# Tuning a minibinder against an HTH luxR-type domain-containing protein

The target is an HTH luxR-type domain-containing protein from Flavobacteriia.

Target sequence: MQIRDFIEDHHAFIERIEDRLSAFQRTSDPYYLEEMKQLIQRKKRATSSFYVESQFSEITEENFLQKLQRAFPSLTSHELRICTLLKLGQSSKSIATNLSIKAASVDVARHRIRKKLEIPAGESLSRFLKSLD

Starting binder sequence: SREEEERIYGSIVDAYQNMKDDGLFGSGGASDAEIDRRIAEFEAELEGADDDDRYAILGYLFILRLLRA

Predicted structure:
């Protein structure tokens, strides 16, 4: 299983959960709560069998992190994780869920990252990160 | 001061761009409840913030409070 497939599967999982929550909010039908529970259980099994460190060191992500840390050594490990998720297109809300922190804390970290990378005012941090090989 | 005003303005522009990248504006964007939650989170973060984080937080709060005005 490639790292891209794992990340895309994670995004699809989040999307399915959000769809089912919206359906529950519209209908109050407990079927959607049971479906979310089953989705979560399947994701837990898949994630427990996936060894992120060995698979996540595959060429694309490892090369990005190495280049970023080498060019900007002042970035902390926490900030590097946020950069990875921003490159993958995640919002502060999604990143916060992934890292189990507040969305406001992610937003503050994004401002720190912008300053460390010297991103011009008004330019997109996400676009800059996606432009790196 | 002039320097402080420019720093706050830069923080607002940066916060706006981050929020735009996240799709928070418009019909598919953040609900009023989500905006209120973010405001409360930023207000809590402000108490322990250093000077740089303070400017970042104030930039986000400026925009979020305008959306709720």

Every structure and every change in binding described here is a prediction, not a measurement.

## The third helix near target His111 and Asp107

The first trial puts arginine in place of the binder's Ala56, and predicted binding is far weaker than that of the starting design, our initial reference. Alanine rests against target His111, whereas the arginine variant cannot be placed reliably on the target. A long, charged side chain probably needs more room than this spot offers.

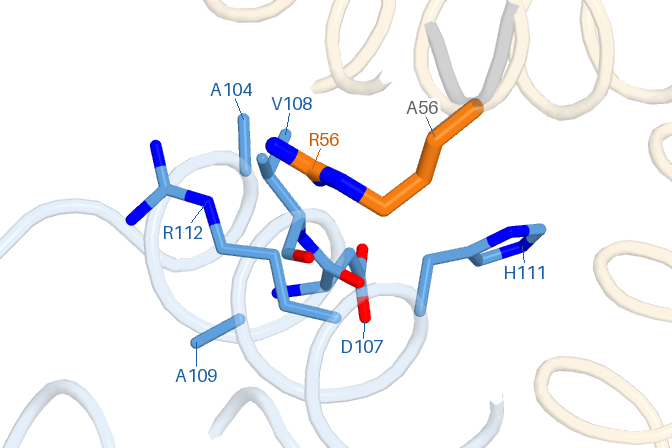
Arginine in place of Ala56, laid onto the earlier pose near target His111, with the old side chain gray, the new one orange and target residues blue. These views use one predicted model apiece and draw its polar contacts as dashes; the discussion ignores those that don't recur across predictions.

With phenylalanine in place of Tyr60, binding is expected to stay about level with the reference. Both rings lie against target Asp107, suggesting that the hydroxyl adds little in this design. Elsewhere, binder Asp14 and Arg38 lose contacts with target Gly122 and Ala103, respectively. Tyrosine stays.

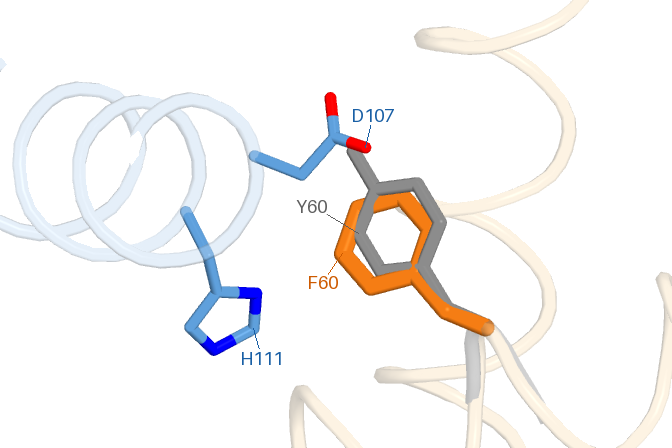
Phenylalanine in place of Tyr60, beside target Asp107 and His111.

## Facing the target's lysines and arginines

After serine in place of Asp14 and glutamate in place of Ala44, modelled binding moves upward, and the pair becomes the reference. Serine still touches target Arg114, but gives up aspartate's salt bridge to it and a hydrogen bond to the backbone of target Gly122. Glu44 forms a salt bridge with target Lys102, where alanine had no steady partner. Binder Tyr60 also gains a hydrogen bond to the backbone of target Asp107. The new charge pair may help, but neither mutation can be credited alone.

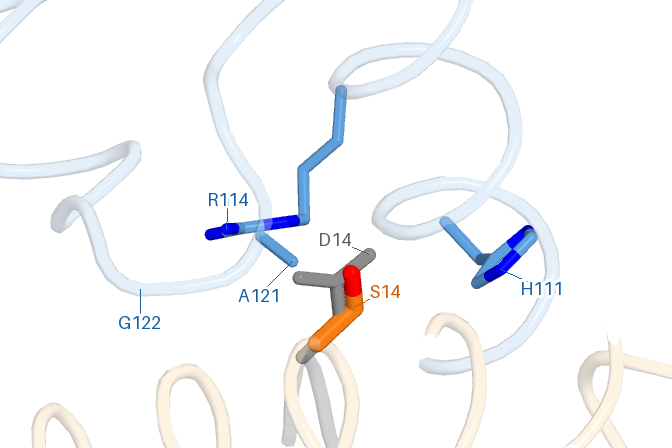
Serine in place of Asp14, near target Arg114 and Gly122.

So here is the prediction for isoleucine in place of Val13 with tryptophan in place of Glu41: much worse binding. In the reference, Val13 touches target Ala121, while Glu41 lies against target Lys102 and hydrogen-bonds to the backbone of target Ala104. The variant has no dependable bound arrangement. Tryptophan cannot accept that hydrogen bond as glutamate does, though isoleucine's extra bulk could also contribute.

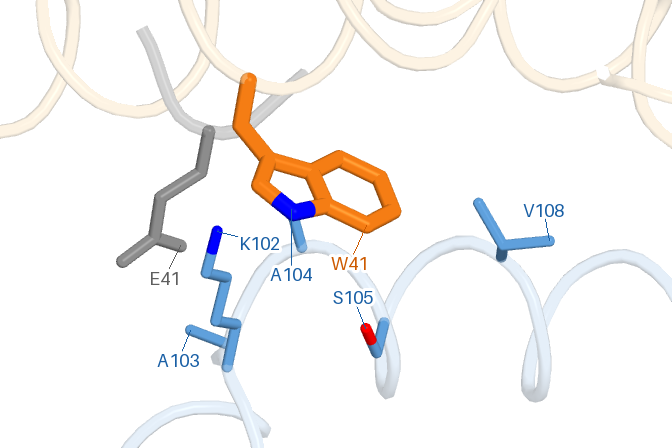
Tryptophan in place of Glu41, near target Lys102 and Ala104.

For asparagine in place of Glu41 with tyrosine in place of Asp52, computed binding is far weaker than the reference's. The shorter Asn41 only grazes target Ala104, losing the backbone hydrogen bond and the contact with target Lys102. Tyr52 leans on target Arg112 and Lys115, but aspartate's salt bridge to that lysine is gone. Both mutations remove negative charge beside positive target residues, a plausible cost that new contacts around target His111 do not repay.

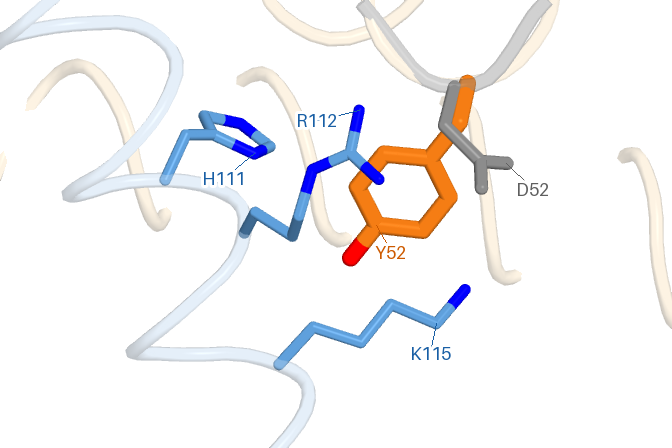
Tyrosine in place of Asp52 near target Arg112 and Lys115, with the old binder laid onto the new pose.

Once tryptophan stands in place of Asp53, binding is expected to fall sharply. Aspartate touches target Val108 and forms a salt bridge with target Arg112, and the variant yields no trustworthy complex. A large ring might seem a good partner for valine, but the lost charge, the added bulk or both apparently matter more.

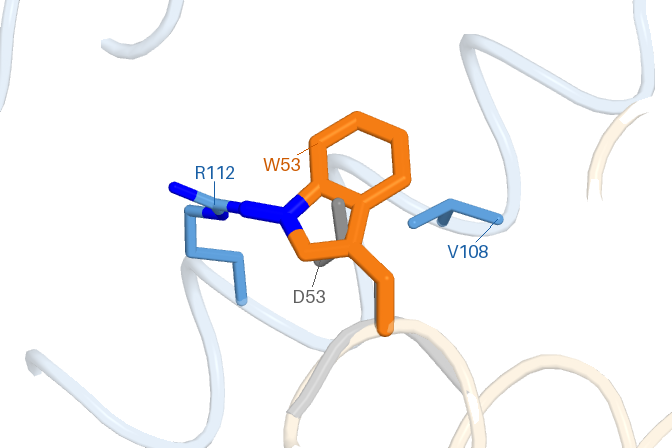
Tryptophan in place of Asp53, beside target Val108 and Arg112.

Modelled binding moves steeply downward with tyrosine in place of Ser14. Serine touches only target Arg114, while tyrosine also reaches target His111 and Lys115. Meanwhile, binder Gln17 loses touch with target Ser124. The ring may disturb how the first helix sits, so touching more residues need not mean a better fit.

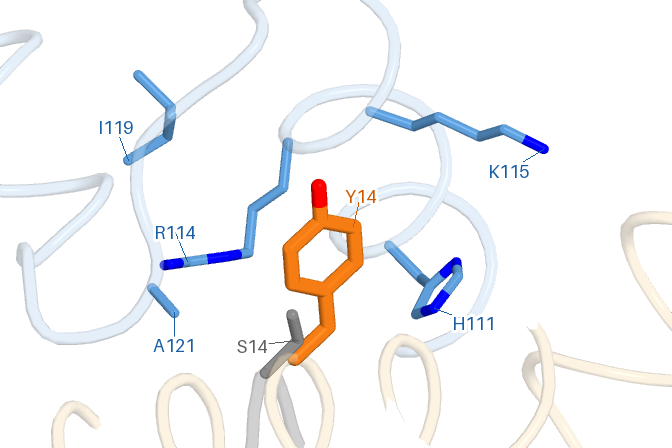
Tyrosine in place of Ser14, among target His111, Arg114 and Lys115.

## Around target Asp107 and the Gly122 loop

As for glutamine in place of Glu41 with alanine in place of Tyr60, this variant is predicted to bind much worse. Its position on the target is uncertain. Glutamine removes the charge beside target Lys102, and alanine removes the ring and hydroxyl that meet target Asp107. This trial cannot separate the two losses.

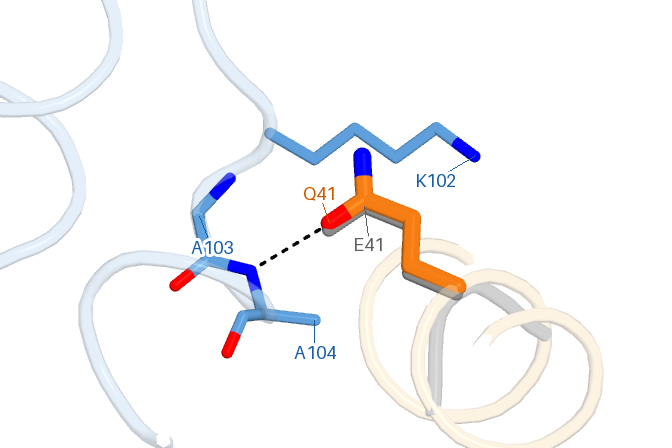
Glutamine in place of Glu41, near target Lys102, Ala103 and Ala104.

The variant with isoleucine in place of Tyr60 has far weaker predicted binding than the reference. No convincing complex emerges. Isoleucine is hydrophobic, but its branched shape probably cannot stand in for the flat ring against target Asp107. Phenylalanine's earlier result points to the ring more than the hydroxyl.

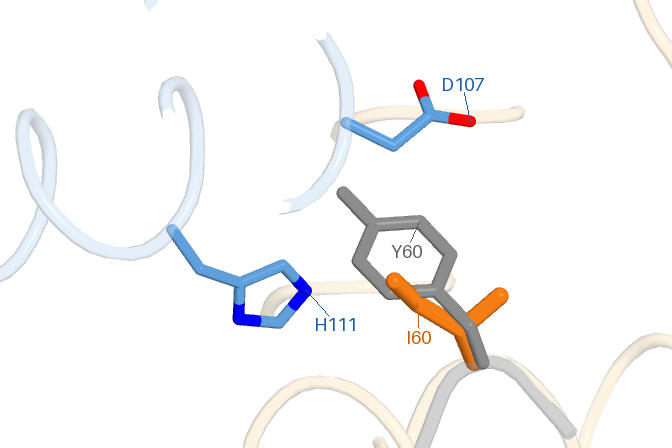
Isoleucine in place of Tyr60, beside target Asp107 and His111.

With tyrosine in place of Gln17, binding is expected to decrease. Glutamine runs along the target loop at Gly122, Glu123 and Ser124, whereas tyrosine touches only Gly122. A bulky, rigid ring may sit awkwardly against this loop, although the shorter reach alone does not establish the cause.

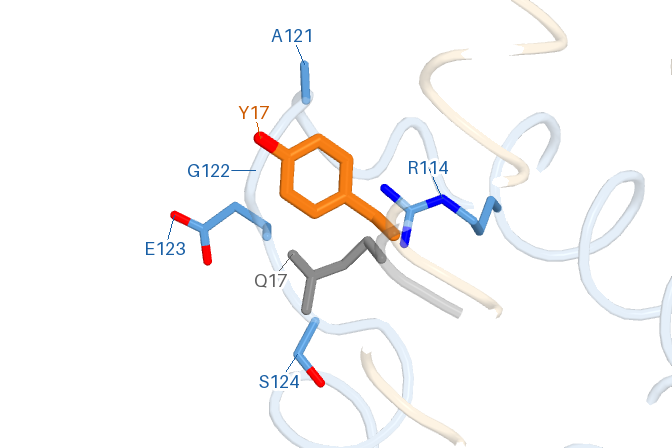
Tyrosine in place of Gln17, by target Gly122, Glu123 and Ser124.

After tyrosine in place of Met19, computed binding moves upward, and the mutation joins the reference. Methionine has no steady target contact, but tyrosine both rests against target Asp107 and hydrogen-bonds to it. Its hydroxyl is a natural donor for a carboxylate, which plausibly explains the gain. Binder Glu34 also comes into contact with target Lys93.

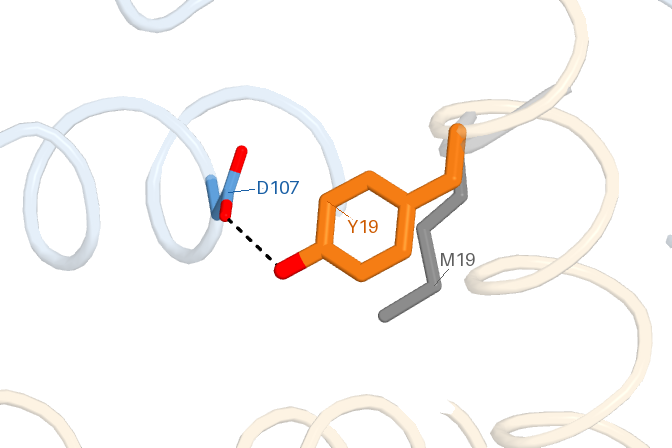
Tyrosine in place of Met19, beside target Asp107.

Here is the prediction for phenylalanine in place of Ala56: it binds far worse. The ring extends alanine's contact with target His111 to target Asp107 and Val108. Yet binder Ser14 leaves target Arg114, and binder Asn18 loses its backbone hydrogen bond to target Arg110. Despite some gains elsewhere, the ring seems to act as a wedge that loosens the first helix.

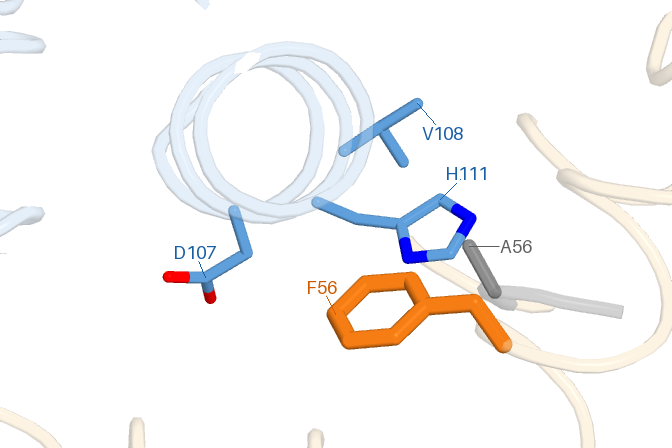
Phenylalanine in place of Ala56, among target Asp107, Val108 and His111.

For valine in place of Tyr60, modelled binding is far weaker than the reference's. The variant finds no reliable seat on the target. Like isoleucine, valine branches close to the backbone, and it likely lacks the reach and flat surface that tyrosine presents to target Asp107.

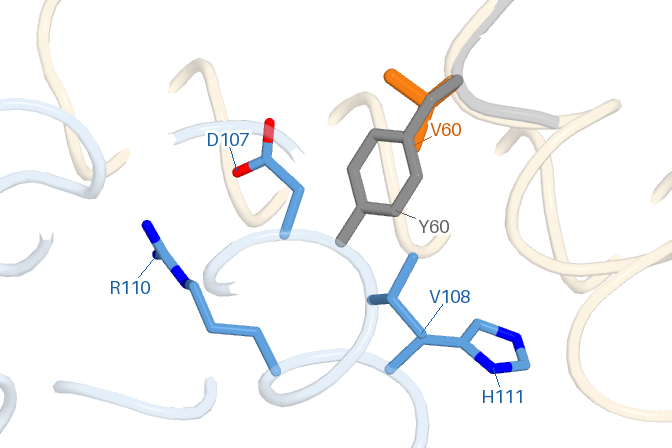
Valine in place of Tyr60, near target Asp107, Arg110 and His111.

Once asparagine stands in place of Ala56, binding is expected to drop steeply. Asparagine keeps the contact with target His111, and binder Ser11, Ser14 and Tyr60 now engage that histidine too. However, binder Glu34 parts from target Lys93, and binder Arg38 from target Ala104. Even a modestly larger, polar side chain appears to upset the wider fit.

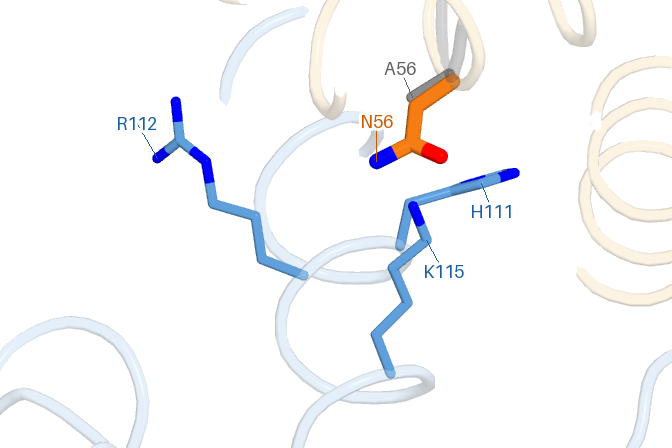
Asparagine in place of Ala56, near target His111, Arg112 and Lys115.

Predicted binding moves upward with alanine in place of Gln17, which is carried into the reference. Alanine keeps only the contact with target Gly122, just as tyrosine does, so losing target Glu123 and Ser124 cannot by itself explain either result. This time, binder Asp21 settles against target Ser124 and gains a hydrogen bond to the backbone of target Ser126. The small side chain may let the helix approach more closely, and alanine also favors helical structure.

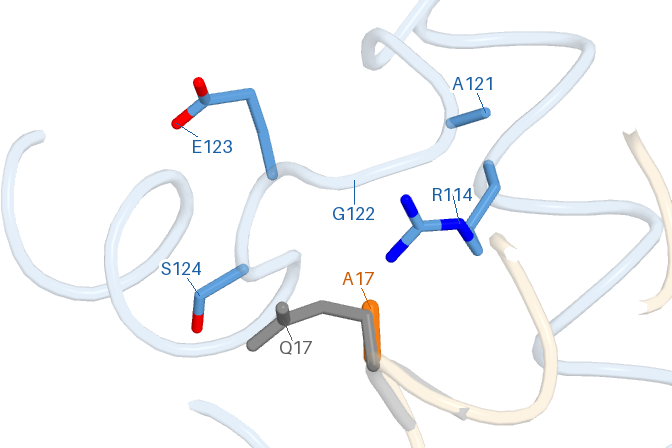
Alanine in place of Gln17, by target Gly122, Glu123 and Ser124.

## Along the target helix from Ala104 to Arg114

Take isoleucine in place of Asn18 with threonine in place of Phe42: the pair is predicted to bind much worse. Asn18 lies against target Arg110, bonds to it through the binder backbone, and hydrogen-bonds to target Arg114. Phe42 covers target Ala104 and Asp107. The variant gives no dependable complex, and either the lost amide or the lost ring could be responsible.

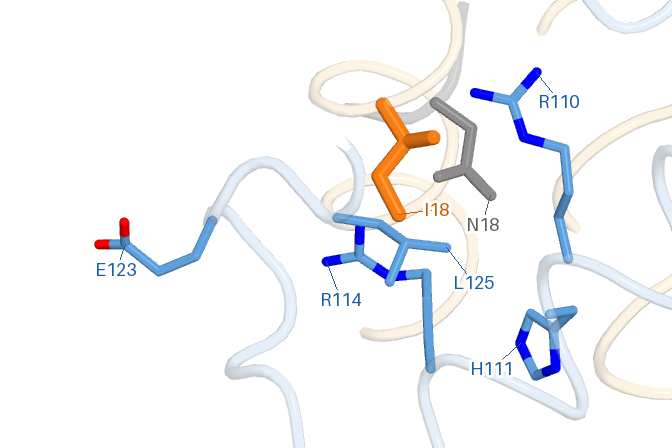
Isoleucine in place of Asn18, laid onto the earlier pose near target Arg110 and Arg114.

Phenylalanine in place of Ala56, now tried on the reference carrying Ala17, again gives far weaker computed binding. The ring reaches beyond target His111 to Asp107 and Val108, and the binder shifts on the target. New contacts form, but binder Ser14 again loses target Arg114, and binder Asn18 its backbone bond to target Arg110. The repeat supports the idea that space here is tight.

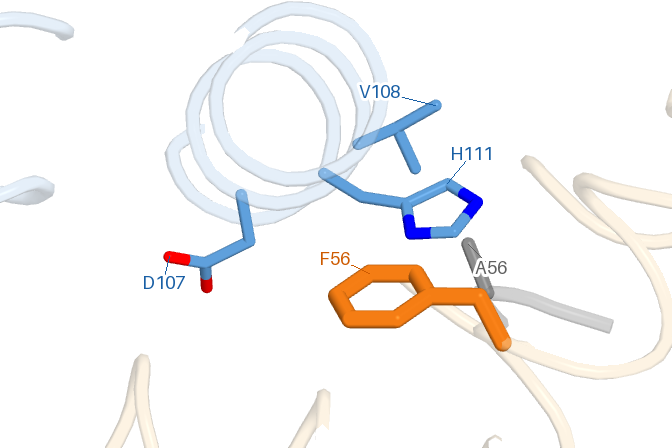
Phenylalanine in place of Ala56, beside target Asp107, Val108 and His111.

## The interface as a whole

The best design carries serine in place of Asp14, alanine in place of Gln17, tyrosine in place of Met19 and glutamate in place of Ala44. It is predicted to bind far better than the starting design, with a confidently modelled interface.

Final binder sequence: SREEEERIYGSIVSAYANYKDDGLFGSGGASDAEIDRRIAEFEEELEGADDDDRYAILGYLFILRLLRA

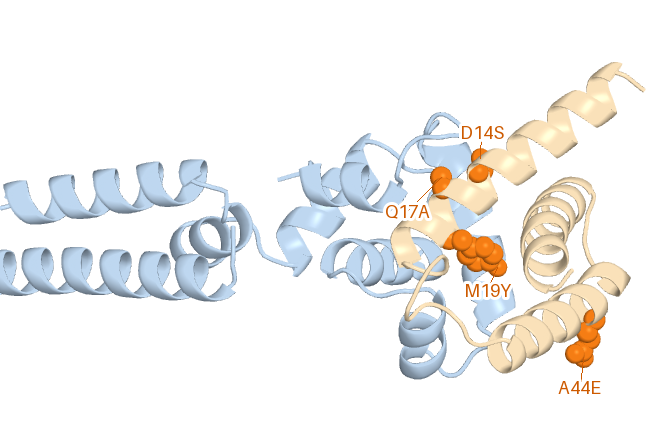
The final complex, with the target pale blue, the binder pale orange and the side chains that differ from the start as orange spheres.

The predictions favor a binder that surrounds target Asp107 with the rings of Tyr19, Phe42 and Tyr60, alongside a salt bridge from Arg38. Position 60 appears to need an aromatic side chain: phenylalanine is tolerated in the starting design, while isoleucine and valine fare badly in later ones.

Around that center, they favor acidic binder residues facing the target's positive charges: Glu41 and Glu44 by Lys102, Asp53 by Arg112, and Asp52 by Lys115. Binder Asn18 and Asp21 add hydrogen bonds. Of these positions, only 53 is mutated alone, so the individual worth of the others is less certain.

Finally, they favor small side chains where the binder seems to approach closely: serine at 14 and alanine at 17 and 56. Avoid adding bulk there, even when it creates contacts, because against this target a larger side chain can cost the fit of the rest of the interface.